# Substitutions in an antibody against an alpha-isopropylmalate synthase regulatory domain

The target is the alpha-isopropylmalate synthase regulatory domain-containing protein from Acetobacterium.

Target sequence: MSSRSGSGVIDALYGAIMEAIGAPIELIDYRINSLSRGKGSLGKVTAQIRCDDQLFSGKAIEQDVMRASALALINAVNKMLLK

Starting antibody Fv, with heavy (H:) and light (L:) chains each numbered sequentially: VH: DVQLQESGPSLVKPSQTLSLTCSVTGDSIDNHAWSWIRKFPGNRLEYMGFVYILDLKYYNPSLKSRISITRDTSKNQYYLDLNSVTTEDTATYYCANQANGYWGQGTLVTVSA VL: DIVLTQSPATLSVTPGNSVSLSCRASQSVSKYLHWYQQKSHESPRLLIKYASTLESGIPSRFSGSGSGTDFTLSINSVETEDFGMYFCQQTRSFPFTFGGGTKLEIK

Backbone model:
Amino acid sequence: MSSRSGSGVIDALYGAIMEAIGAPIELIDYRINSLSRGKGSLGKVTAQIRCDDQLFSGKAIEQDVMRASALALINAVNKMLLK
Amino acid sequence: DVQLQESGPSLVKPSQTLSLTCSVTGDSIDNHAWSWIRKFPGNRLEYMGFVYILDLKYYNPSLKSRISITRDTSKNQYYLDLNSVTTEDTATYYCANQANGYWGQGTLVTVSA
Amino acid sequence: DIVLTQSPATLSVTPGNSVSLSCRASQSVSKYLHWYQQKSHESPRLLIKYASTLESGIPSRFSGSGSGTDFTLSINSVETEDFGMYFCQQTRSFPFTFGGGTKLEIK
Repeated sequence: MSSRSGSGVIDALYGAIMEAIGAPIELIDYRINSLSRGKGSLGKVTAQIRCDDQLFSGKAIEQDVMRASALALINAVNKMLLK
Repeated sequence: DVQLQESGPSLVKPSQTLSLTCSVTGDSIDNHAWSWIRKFPGNRLEYMGFVYILDLKYYNPSLKSRISITRDTSKNQYYLDLNSVTTEDTATYYCANQANGYWGQGTLVTVSA
Repeated sequence: DIVLTQSPATLSVTPGNSVSLSCRASQSVSKYLHWYQQKSHESPRLLIKYASTLESGIPSRFSGSGSGTDFTLSINSVETEDFGMYFCQQTRSFPFTFGGGTKLEIK
């Protein structure tokens, strides 16, 4: 599981989660926005997944957009698992 | 070769917590999601839940208020805690990595006064 | 919860003959249907995953077919070691569920 880009890392994480859980989880969308907060910019990521014909969204705000992306996906998956 | 072994008490009294350990050898528990599954008398199987990395975990809604599944990477073990048991929790409990078809041998837990 | 109904509950067969075991889902599970064998005093053994993919180390006399709601496990030329319980499991939707099982026994 490897990648040549930032979206590739998220695709790899998604693939690992899907394989480990063993249920179909469809990654629908990722959205990345910059937020200014004084001395540093923050990345806001919103991830949307679908499982069992239901949509679950997760978001995260971090200085590291890669971390925000991973956390957004994890948050969406957690909403699905807690449902 | 991956092997799973359940351990814990075979007899638990009603209202107590059933606590089981799954010891994994041959692979790191970080590499898979690890499940607990139980088989009731009469051959009915129930998927109880799983634990994975990144605090990802799932609990069957029928057990959600009573179940906790945790893991300890340093010991390469994961655990089941089932609170407030009744005689209806009498079953053979299996740890499993079902994605790859690895199951422990199972341990019978009887809930009795 | 998705209910999996296995039939027949018991199937008696003479070694050497072929059998088919049925699993019907209350709603579509696509290909996310798996078959397990469990012999007396043993843990379940995965035979078929994703409806039709034979697990490594499982004899080729086992095969699976179906998608959606109707699934079949076939055993060509049953051997004495094949007697025991057979369960289907779906992983399409949470909670994952199992069928009630089919007991394969000697006729």

All structures and outcomes here come from computation, and none has been measured in the lab.

## H:F50→I and H:L54→S

In the starting design, our baseline, H:F50 rests against the target's I21 and L81, and H:L54 against its I74. The mutant is far less likely to bind, by the model, and has no reliable docked position. Both substitutions shrink hydrophobic side chains, so either could leave a gap.

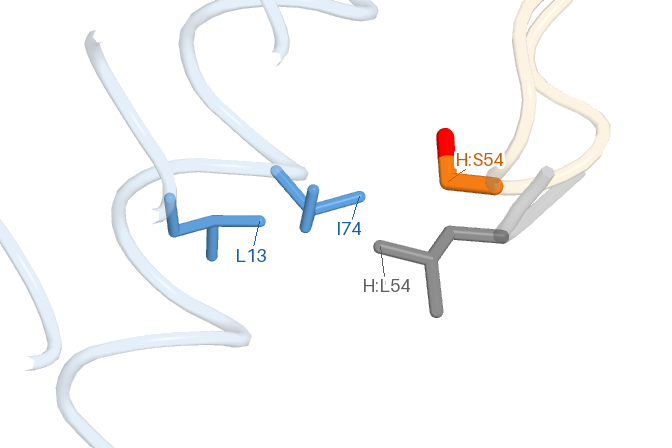
H:L54→S overlaid on the baseline pose near L13 and I74, with the old side chain gray, the new one orange and target residues blue. Only one of the repeated predictions is pictured each time, with dashes for its possible hydrogen bonds; the text counts only contacts that most of the models share.

## H:Q98→L and L:R92→K

H:Q98 makes no consistent contact with the target, while L:R92 lies against P24 and forms a salt bridge with D52. Predicted affinity is higher, and this pair becomes the baseline.

H:L98 also stays off the target, and L:K92 keeps P24 but drops the salt bridge. Nearby, H:L56 loses I74 and L:F94 loses M80. These contacts don't explain the gain, and neither substitution can be credited alone.

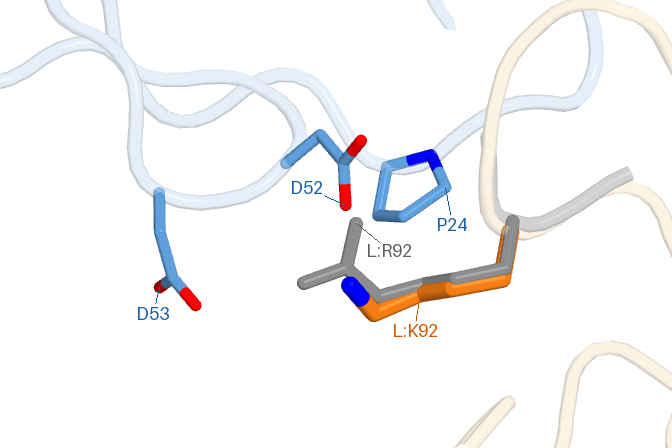
L:R92→K beside target residues P24, D52 and D53.

## H:Y52→W

H:Y52 sits on the target's helix at I17 and A20. Tryptophan is predicted to destabilize the complex severely, and the model cannot settle on a binding mode. The larger double ring may not fit where tyrosine does.

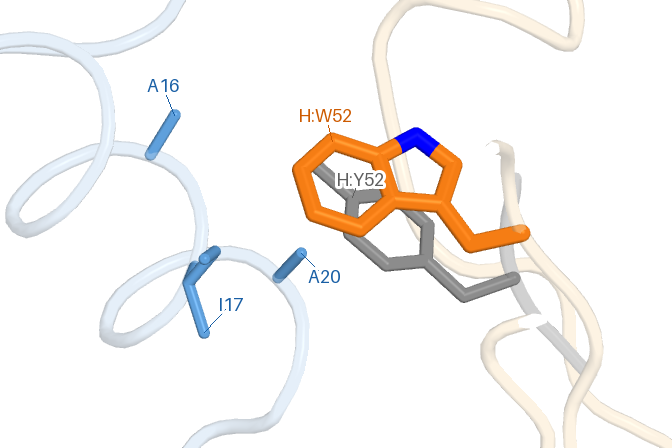
H:Y52→W near target residues A16, I17 and A20.

## L:T91→K

L:T91 hydrogen-bonds to the backbone of G22, in a target loop. Lysine here is expected to hurt a great deal. It leans on G22 without making that bond, which may be a poor trade in this baseline.

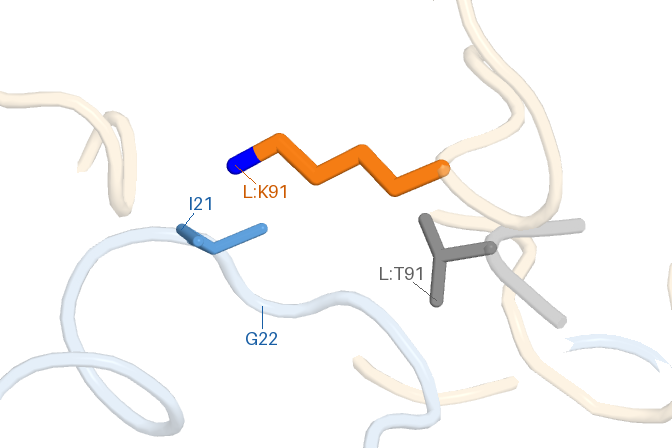
L:T91→K next to target residues I21 and G22.

## L:K92→R and L:F94→L

L:K92 touches P24, and L:F94 nestles among I21, A23 and L81. Predicted affinity falls sharply, and the docking becomes uncertain. Arginine was compatible with the starting complex, so suspicion falls on leucine, which may fill this hydrophobic patch less well than a ring.

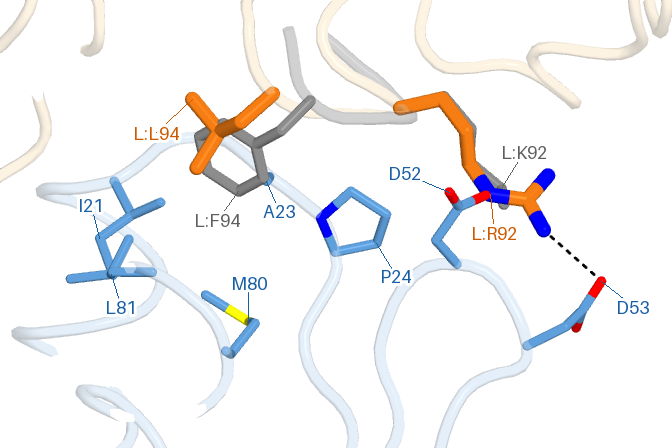
L:K92→R and L:F94→L with target residues I21, A23, P24, D52, D53, M80 and L81.

## H:K57→V

H:K57 only grazes the target's L81. Valine is predicted to weaken binding greatly. It grazes L81 too, but neighboring H:L56 loses contact with I17. A branched side chain might reshape this CDR-H2 loop, though the contacts say little about so large an effect.

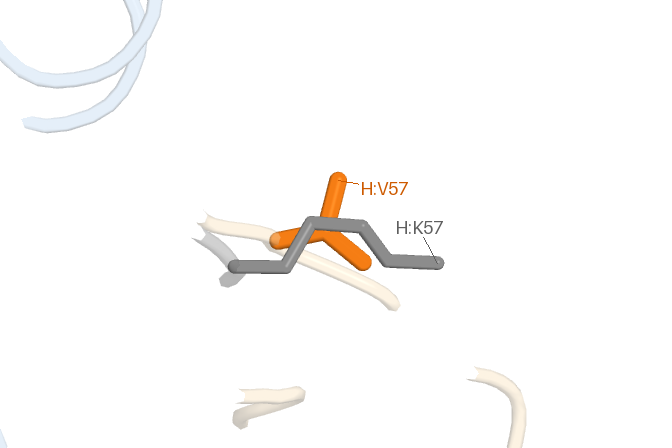
H:K57→V, with no target residue close enough to be drawn.

## H:A99→G and L:Y32→F

H:A99 brushes the target's E19 and A20, and L:Y32 lies against P24. By the model, this mutant is much less likely to bind.

H:G99 brushes only E19, yet L:F32 adds A23 to its P24 contact and H:L56 regains I74. Extra contacts evidently don't guarantee a better prediction. Glycine's flexibility or the missing tyrosine hydroxyl could be responsible.

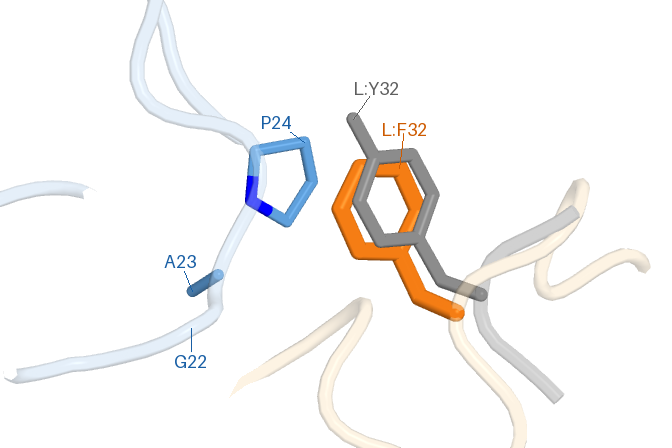
L:Y32→F beside target residues G22, A23 and P24.

## H:F50→L

This single substitution replaces the ring that covers the target's I21 and L81. It is expected to hurt badly, and no dependable pose emerges. Together with the earlier isoleucine mutant, it suggests that the spot needs an aromatic ring's size and shape as well as hydrophobicity.

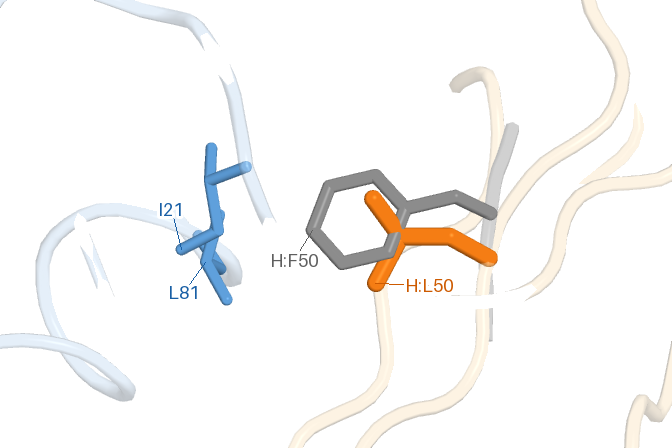
H:F50→L near target residues I21 and L81.

## H:N100→T, L:Y32→L, L:T91→L and L:F94→L

H:N100 has no lasting target contact. L:Y32 meets P24, L:T91 bonds to the G22 backbone, and L:F94 touches I21, A23 and L81. Predicted affinity is far lower, with no trustworthy placement of the antibody. Removing aromatic rings and a hydroxyl from around one target loop is a plausible cause, but the effects can't be separated.

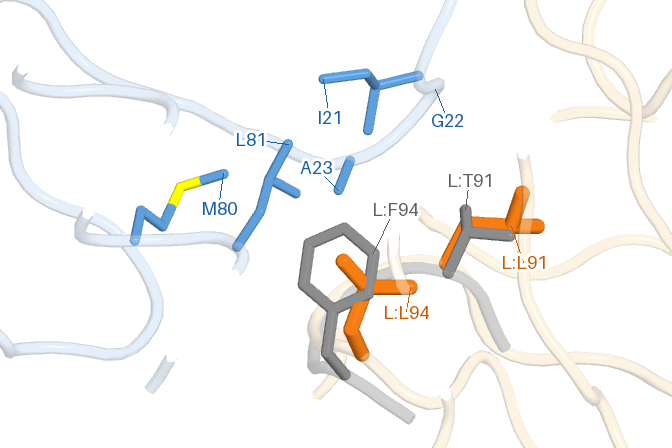
L:F94→L and L:T91→L overlaid on the baseline pose, with target residues I21, G22, A23, M80 and L81.

## L:Y50→I and L:T91→I

Both original residues face the target's G22: L:Y50 skims it and L:T91 hydrogen-bonds to its backbone. The pair is predicted to weaken binding.

L:I50 makes no regular contact, L:I91 only lightly touches G22, A23 and P24, and L:K92 loses P24. Isoleucine's side chain cannot hydrogen-bond, which may loosen the hold on this loop.

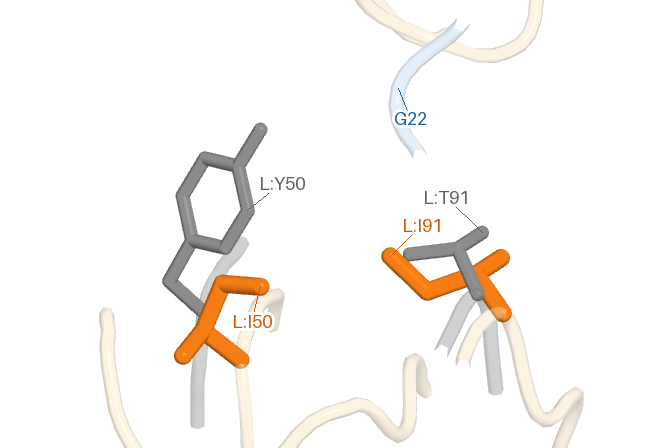
L:T91→I and L:Y50→I around target residue G22.

## L:F94→L and L:F96→Y

These CDR-L3 phenylalanines share the target's A23, and L:F94 also reaches I21 and L81. The mutant is predicted to destabilize the complex strongly, leaving its arrangement unresolved. Every mutant with L:F94→L has fared this way, although always with other changes, so the added hydroxyl at L:96 cannot be judged separately.

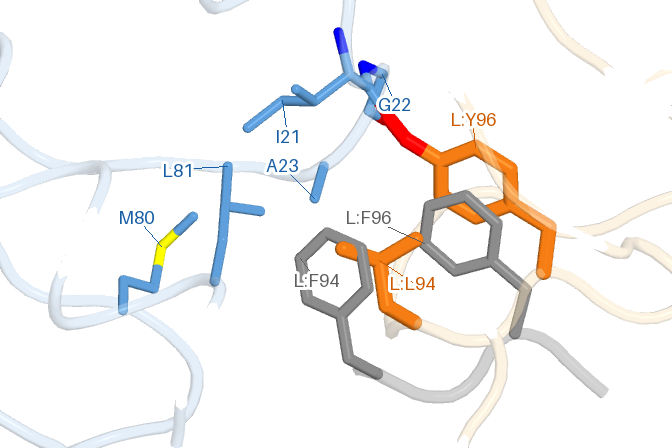
L:F96→Y and L:F94→L with target residues I21, G22, A23, M80 and L81.

## H:L54→F

H:L54 contacts I74 on a target helix. Phenylalanine is predicted to strengthen binding and joins the baseline.

The ring keeps I74 and extends to L13, although H:L56 loses I17. The likely benefit is that a larger hydrophobic side chain bridges target residues that leucine could not span.

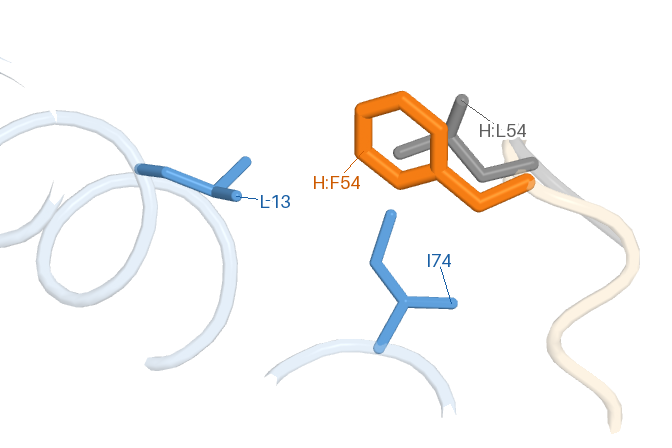
H:L54→F beside target residues L13 and I74.

## H:F54→N, H:Y58→W, L:Y32→F and L:F94→D

H:F54 covers L13 and I74, H:Y58 rests on L81, and L:Y32 on P24. L:F94 contacts I21, A23 and L81. The model finds this mutant far less likely to bind and cannot place it with confidence. Polar asparagine and charged aspartate are probably poor partners for these oily patches, though no single substitution can be blamed.

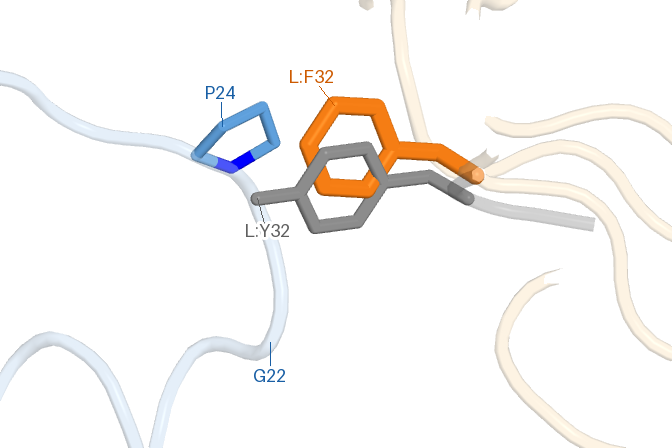
L:Y32→F overlaid on the baseline pose near target residues G22 and P24.

## L:T91→K with H:F54 in place

The baseline now carries H:F54, and L:T91 still bonds to the backbone of G22. Predicted affinity is again much lower with lysine, this time without a credible pose. The new ring apparently cannot offset the disruption at the target loop.

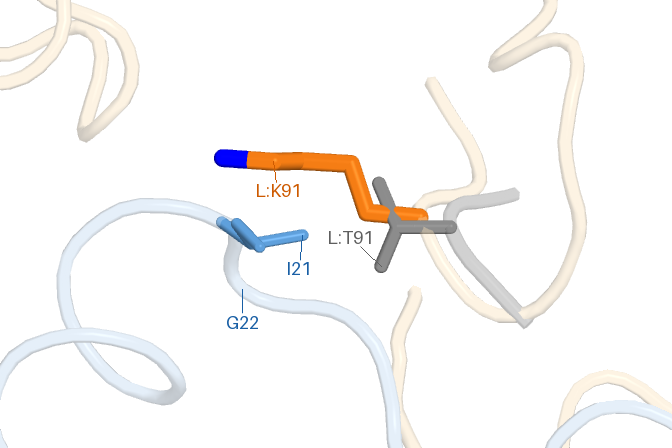
L:T91→K near target residues I21 and G22.

## H:N31→G, H:H32→K, H:D55→G and L:T91→K

H:N31 and H:H32, in CDR-H1, have no persistent target contacts. H:D55 just reaches N78, and L:T91 has its bond to G22. Together the substitutions are expected to help, and all are carried forward.

H:G31 and H:K32 remain off the target, and H:G55 still skims N78. L:K91 now lies against G22 and hydrogen-bonds to the backbone of I21, while L:F94 gains C51 and regains M80.

Since lysine alone fared so poorly on the same baseline, the heavy-chain changes as a group account for the reversal. Perhaps the glycines let the loops settle so that lysine finds a backbone partner. Whether the lysine itself adds anything is unknown.

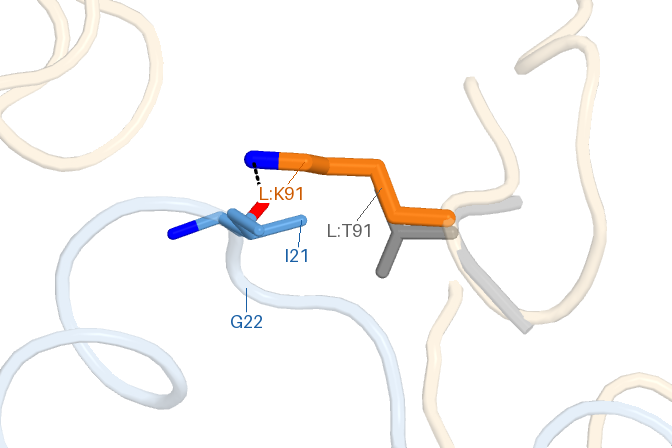
L:T91→K with target residues I21 and G22.

## The resulting design

This mutant is the best overall, with a confidently modelled interface and much higher predicted affinity than the start. It carries H:N31→G, H:H32→K, H:L54→F, H:D55→G, H:Q98→L, L:T91→K and L:R92→K.

Final sequence: VH: DVQLQESGPSLVKPSQTLSLTCSVTGDSIDGKAWSWIRKFPGNRLEYMGFVYIFGLKYYNPSLKSRISITRDTSKNQYYLDLNSVTTEDTATYYCANLANGYWGQGTLVTVSA VL: DIVLTQSPATLSVTPGNSVSLSCRASQSVSKYLHWYQQKSHESPRLLIKYASTLESGIPSRFSGSGSGTDFTLSINSVETEDFGMYFCQQKKSFPFTFGGGTKLEIK

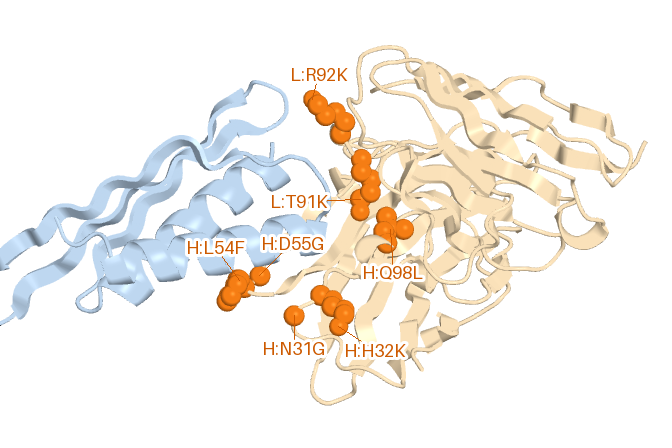
The whole complex, with the target pale blue, the binder pale orange and side chains that differ from the start as orange spheres.

## What this target wants

The predictions favor broad hydrophobic coverage of the target's helices, mostly by aromatic rings. H:F50 covers I21 and L81, H:Y52 covers I17 and A20, and H:F54 spans L13 and I74. L:F94 reaches I21, A23, C51, M80 and L81. Around them, H:A33 meets A20, H:L56 lies along I74, V77, N78 and L81, and H:Y58 also touches L81.

At the G22–P24 loop, the favored designs keep L:Y32 and L:F96, plus a side chain at L:91 that can hydrogen-bond to the target backbone. Threonine does this, while lysine does so only alongside the changes at H:31, H:32 and H:55. Polar contacts complete the final model: L:K92 forms a salt bridge with D52, L:S93 hydrogen-bonds to D52, and H:K64 bonds to the L82 backbone.

The predictions argue against leucine at H:50, tryptophan at H:52 and valine at H:57. Combined mutants also warn, less directly, against small polar residues at H:54, aliphatic ones at L:91 and losing the ring at L:94.